Side-chain swaps in a minibinder against a DUF2939 protein

The target was a DUF2939 domain-containing protein from Rhodobacterales.

Target sequence: MSIFRTAVLALLVLGHGGAALAGDFDDQMKAFYQASIQPWARSPQILDAVAAQNLRTADLTQDDIDRLDKQWVSEIGTGSAPLIDSVTRSPVSDMLRAQLMAMKGAVTEIIVMDARGLNVATSSVPSDYWQGDEAKYQETYGVGPEAMNFGEVEFDDSFLKYQGQISFTLVDPETGTSIGAMTVAVDAEEFL

Starting minibinder: MVTKKDLKDFRKIMKVFLLFVISFKKHHPGDKETLNILLKIRKEMSELSDYMLEKVEENEAAQ

A model of the two together, with the target as the first chain:
Amino acid sequence: MSIFRTAVLALLVLGHGGAALAGDFDDQMKAFYQASIQPWARSPQILDAVAAQNLRTADLTQDDIDRLDKQWVSEIGTGSAPLIDSVTRSPVSDMLRAQLMAMKGAVTEIIVMDARGLNVATSSVPSDYWQGDEAKYQETYGVGPEAMNFGEVEFDDSFLKYQGQISFTLVDPETGTSIGAMTVAVDAEEFL
Amino acid sequence: MVTKKDLKDFRKIMKVFLLFVISFKKHHPGDKETLNILLKIRKEMSELSDYMLEKVEENEAAQ
Repeated sequence: MSIFRTAVLALLVLGHGGAALAGDFDDQMKAFYQASIQPWARSPQILDAVAAQNLRTADLTQDDIDRLDKQWVSEIGTGSAPLIDSVTRSPVSDMLRAQLMAMKGAVTEIIVMDARGLNVATSSVPSDYWQGDEAKYQETYGVGPEAMNFGEVEFDDSFLKYQGQISFTLVDPETGTSIGAMTVAVDAEEFL
Repeated sequence: MVTKKDLKDFRKIMKVFLLFVISFKKHHPGDKETLNILLKIRKEMSELSDYMLEKVEENEAAQ
């Protein structure tokens, strides 16, 4: 009985198209965003930090960005990490970590990006400083003020969890213009 | 002897199964009996994954 039920269920999984399963997962991610992320993600503290960094990063060349990105990577795991610290030790990054704790592990990582795709505030240390070549930025800030992107479920080797990513554009509430983006990694087991 | 590739491939299978369980719960919210069986299977798959990771790490430490 048990082995037969296991075999039948495995065949049912193989018989379903991956697109249908992905669509059901995206629906759960959309519901989670509305209930658990949207209420805090556009707080003035976050938006002000993004706007302030935009002033500092507006004139960076791509060569400048590439150099800073290499610096970030070189700082990971070292005792001296001034670029990483400037992002991760900020009051906004403290707020992001407090939000993770309040959600009791349902969200595992938060990255706030400026208009150039550079990290403004993060709950942990991402592998890169520049996110501008990734969907989390290109499919949100790169598209427009109402854009969202739902990433595929992937296993994360750092958290040892299956995660989905919810990414969305951050906007200036007075002008409605895009100023940055946010990505949030959600533990897929939250939807079991 | 379990390899890193074996573990990576098994994790892809676990991903598809996880997505199926999520979808099953959405479409059949009243079938608690089947859902409980699916969750038990997922727990066993997770335990196997942990065992495979342990063996991969032991093999690397023996190098």

All structures and binding effects here were computed, and would need experiments to confirm them.

Trial 1 made the swaps M14W and L18I in the binder's first helix, where both old residues lay against target Y162 and L18 also met target L192. The result was a poorer predicted binder than the start and was dropped. W14 added target F155 to its contacts, while I18 lost target L192. That loss may have outweighed the gain, though neither swap could be blamed separately.

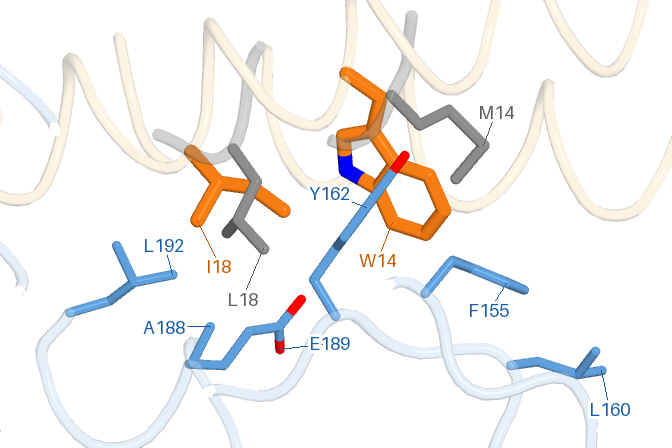
M14W and L18I near target F155, Y162 and L192, with old side chains gray, new ones orange and target residues blue. Dashes in these pictures mark polar contacts in a single prediction; the description keeps to bonds found in a majority of the models.

Trial 2 was K26M, replacing a first-helix lysine that rested on target D24 and formed salt bridges with target D24 and D27. This was predicted to be strongly beneficial and became the working design. M26 gave up the bridges, stayed against D24 and reached target Q28. Exposed salt bridges often barely repay the cost of shedding water, so a flexible, uncharged side chain may have fitted this patch better.

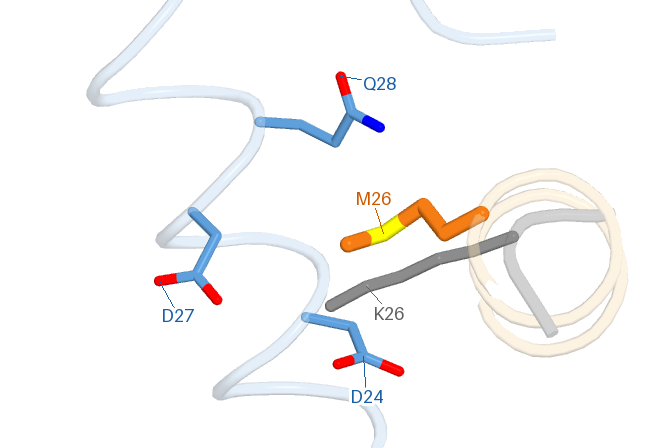
K26M beside target D24, D27 and Q28.

Trial 3 combined V16P and L35H. Binder V16, in the first helix, grazed target V13 and L21, while L35, in the second, had no consistent target partner. The pair was predicted to be strongly deleterious and was discarded. No reliable bound arrangement emerged. Proline can bend a helix, which this version of the binder may have tolerated poorly, but the cause was not isolated.

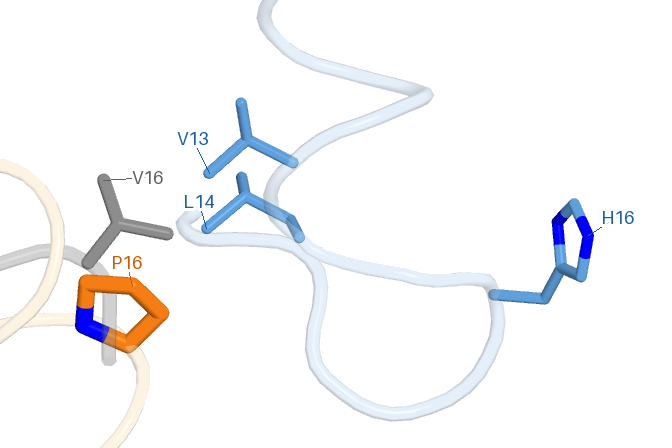
V16P near target V13, L14 and H16.

Trial 4 tested L18F alone, at the leucine touching target Y162 and L192. It gave a much poorer predicted binder and was not kept. F18 retained both partners and added target A188, and binder K15 gained a salt bridge to target E152 and a backbone hydrogen bond with Y162. Those gains did not explain the outcome; perhaps the ring was too bulky to sit comfortably.

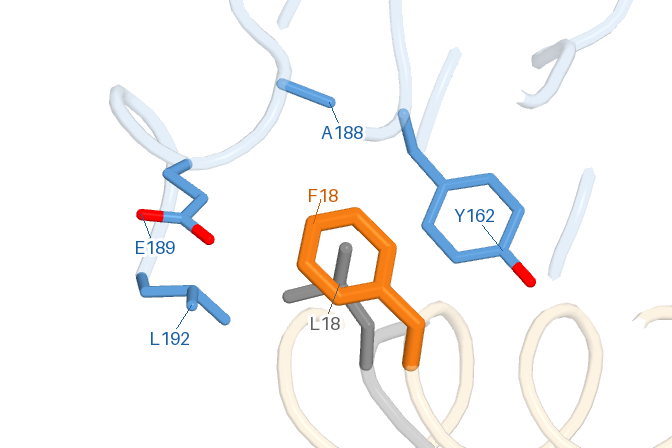
L18F among target Y162, A188, E189 and L192.

Trial 5 paired V21Y with K25R. Both old binder residues leaned on L192, the target's terminal residue, and K25 hydrogen-bonded to its backbone. The prediction was strongly deleterious, leaving the working design unchanged. The variant could not be placed with confidence. Either larger side chain might have crowded the end of the target chain.

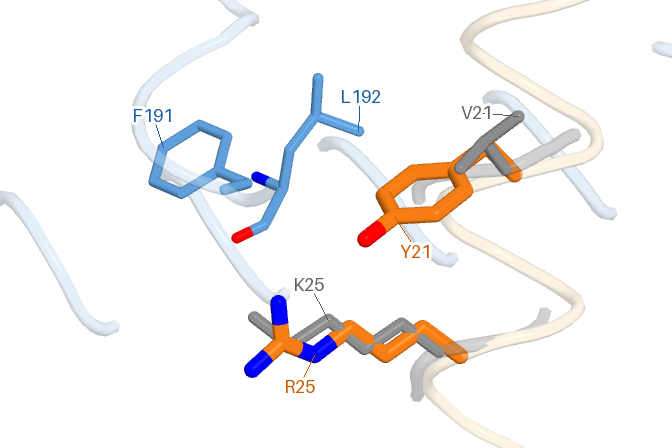
V21Y and K25R laid onto the earlier design's pose, by target F191 and L192.

Trial 6 made L35H by itself, at the binder leucine that lacked a steady target contact. The swap was predicted to be neutral and was not adopted. H35 only brushed target L192, and binder I22 lost touch with that residue. This suggested that trial 3 had suffered from the proline, alone or in combination with the histidine.

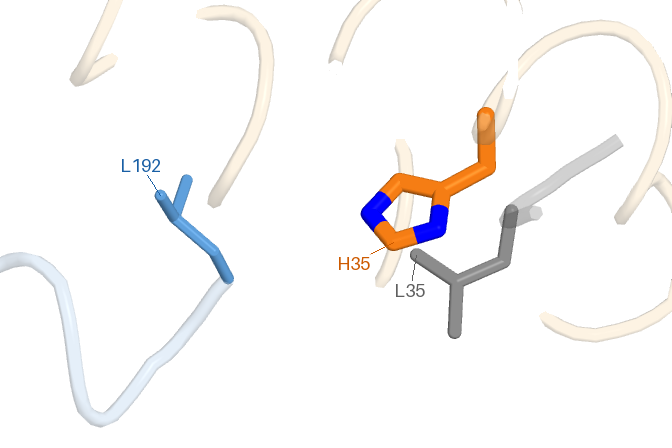
L35H near target L192.

Trial 7 introduced R11N and S23T. Binder R11 lay on target F155, formed a salt bridge with target D157 and had a backbone hydrogen bond with target Y162. Binder S23 touched and hydrogen-bonded to target D24. The variant was a far poorer predicted binder and was set aside. Its placement was uncertain. Asparagine lacks arginine's reach and charge, a plausible cause, though threonine's extra methyl could also have mattered.

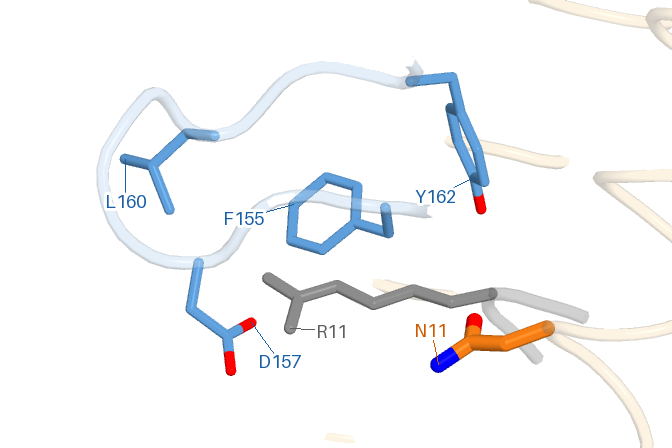
R11N beside target F155, D157 and Y162.

Trial 8 joined F17Q to L18I. Binder F17 had no regular target contact, whereas L18 sat against target Y162 and L192. Together they were predicted to be neutral, and neither was retained. Q17 remained unengaged, and I18 met target A188, E189 and L192. Binder R11 settled against Y162, while binder I22 and R42 left L192. Unlike in trial 1, isoleucine kept L192, possibly explaining why it was tolerated here.

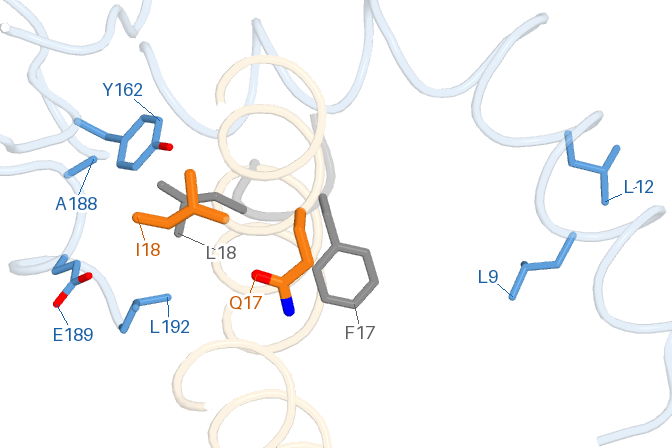
F17Q and L18I with target Y162, A188, E189 and L192.

Trial 9 combined V16P with R42W. Binder V16 skimmed target V13 and L21, and R42, in the second helix, lay against target E189 and L192, with a salt bridge to E189. This made a better predicted binder, and both swaps entered the working design. W42 contacted target Y162, E189 and L192 and hydrogen-bonded to E189, while P16 just grazed target L21. Binder K15 gained a salt bridge to target E152, and binder I22 lost L192. Tryptophan's broad ring and NH donor plausibly suited this mixed patch, but its contribution was not separated from the proline's.

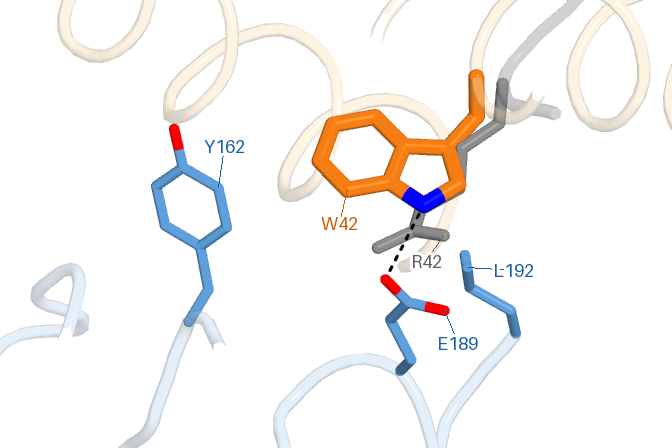
R42W beside target Y162, E189 and L192.

Trial 10 made R11L and H27M. Binder R11 still engaged target F155, D157 and Y162, and binder H27 touched and hydrogen-bonded to target D24. These swaps were predicted to be highly deleterious and were dropped. No dependable complex resulted. Each removed a polar partner for a target aspartate, so either or both could have been responsible.

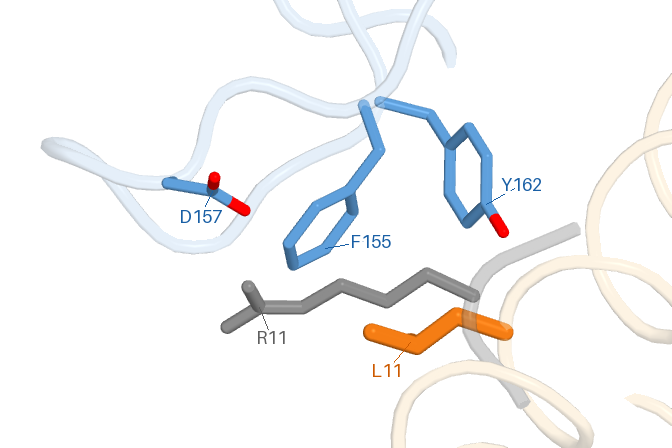
R11L near target F155, D157 and Y162.

Trial 11 tried F20L and I22K. Binder F20 made only glancing contact with target L21, while I22 nestled against target F25 and F191. A much poorer predicted binder resulted, so the working design stood. There was no trustworthy pose to inspect, but putting a charge against aromatic, largely nonpolar surface seemed the likelier problem.

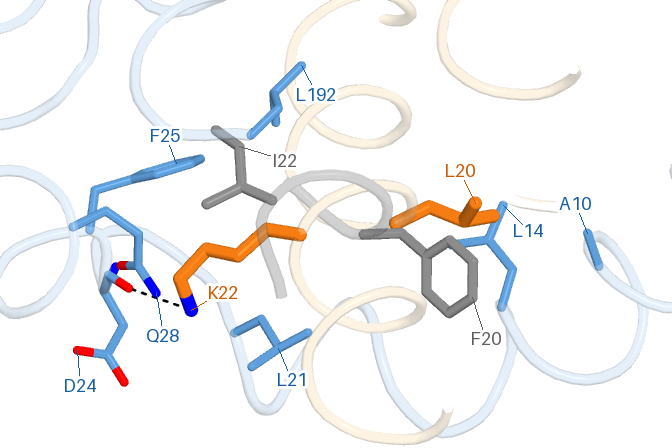
F20L and I22K near target L21, D24, F25 and Q28.

Trial 12 brought in M14Q and L19A. Binder M14 touched target Y162, and L19 spanned target L21, F25 and V153. The combination was predicted to be strongly deleterious and was rejected. Q14 kept Y162, but A19 no longer reached V153, and binder H27 lost its hold on target D24. Alanine probably underfilled the hydrophobic patch, although glutamine's polarity may have added to the cost.

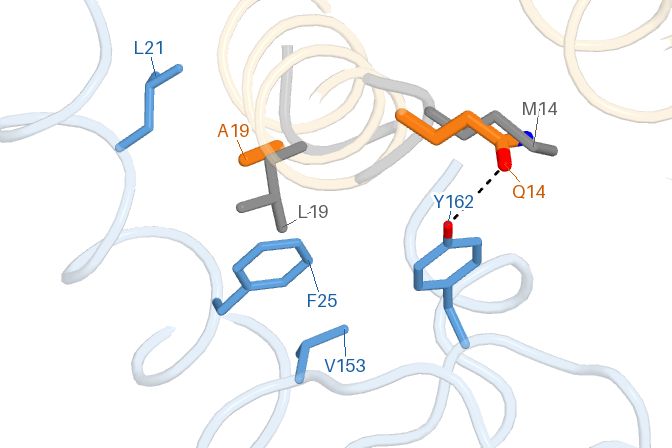
M14Q and L19A with target L21, F25, V153 and Y162.

Trial 13 consisted of I13Y and K15L. Binder I13 had no lasting target contact. K15 lay along target V153 and Y162, hydrogen-bonded to the V153 backbone and formed a salt bridge with target E152. Predicted binding was about unchanged, and the swaps were left behind. Y13 stayed unengaged, and L15 kept only the packing. Binder R11 lost its bridge to target D157, and binder L19 lost V153. The lysine's hydrocarbon stem may therefore have mattered more than its charge.

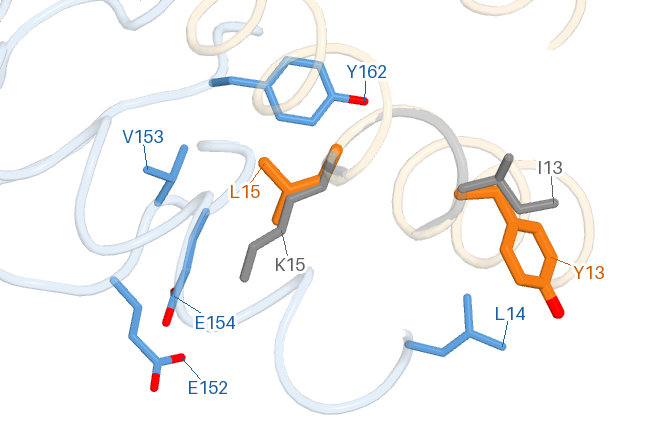
I13Y and K15L with target E152, V153, E154 and Y162.

Trial 14 paired K12E with L35H, at binder positions that had no stable contact with the target. The pair was predicted to be beneficial and joined the working design. E12 sat near the like-charged target E154, H35 brushed target L192, and binder K15 lost its links to target E152 and the V153 backbone. These contacts did not explain the gain. L35H had been neutral alone, hinting at K12E, but that test used an earlier design.

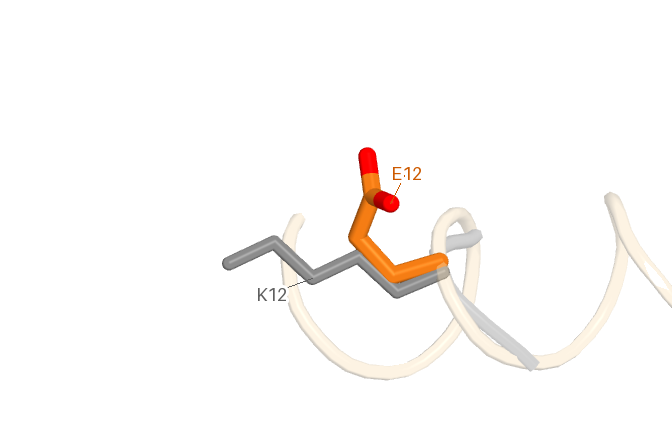
K12E, with no target residue close enough to be drawn.

Trial 15 made L18N and S23N, replacing the leucine against target Y162 and L192 and the serine hydrogen-bonded to target D24. The variant was a far poorer predicted binder and was discarded. Its bound position could not be established. A polar amide probably suited the leucine's hydrophobic site badly, and the serine's site may have had little room to spare.

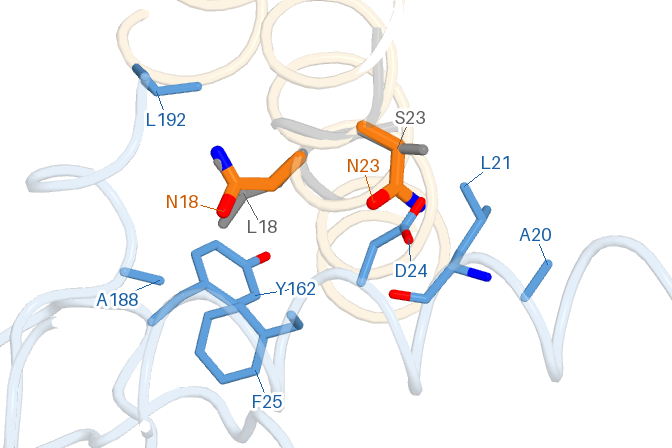
L18N and S23N laid onto the earlier design's pose, near target D24, Y162 and L192.

The best design overall came from trial 14 and carried K12E, V16P, K26M, L35H and R42W. It was a much better predicted binder than the start, with a confidently modelled interface.

Final sequence: MVTKKDLKDFREIMKPFLLFVISFKMHHPGDKETHNILLKIWKEMSELSDYMLEKVEENEAAQ

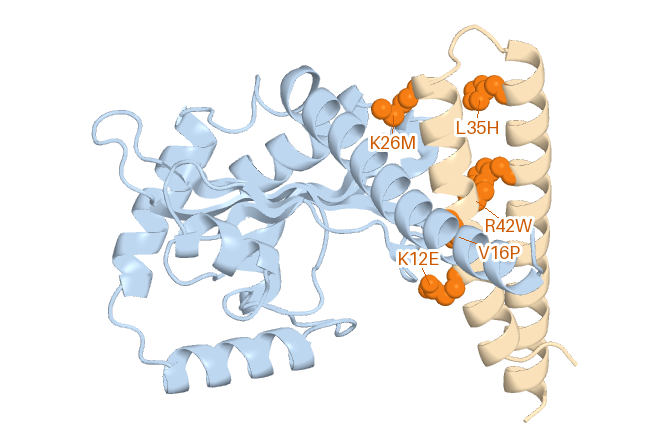
The final complex, with the target pale blue, the binder pale orange and side chains that differ from the start as orange spheres.

Against this target, the predictions favored a first helix with a hydrophobic face: binder M14 and L18 on target Y162, binder L18 and V21 on target L192, binder L19 on target L21, F25 and V153, and binder I22 on target F25 and F191. Polar residues flanked it, with binder R11 at target D157, binder S23 and H27 at target D24, and binder K25 at the backbone of target L192. Binder K15 ended up bridged to target E154, though leucine had been tolerated in its place. The clearest single gain was uncharged methionine at binder position 26. Tryptophan at 42, spanning target Y162, E189 and L192, was part of a favorable pair.

The predictions disfavored phenylalanine at binder position 18. On the weaker evidence of paired swaps, they also disfavored replacing R11, making 18 polar, shrinking 19, charging 22, or enlarging 21, 23 or 25. Context mattered too: V16P with L35H was predicted to be strongly deleterious early on, yet both were present in the best design.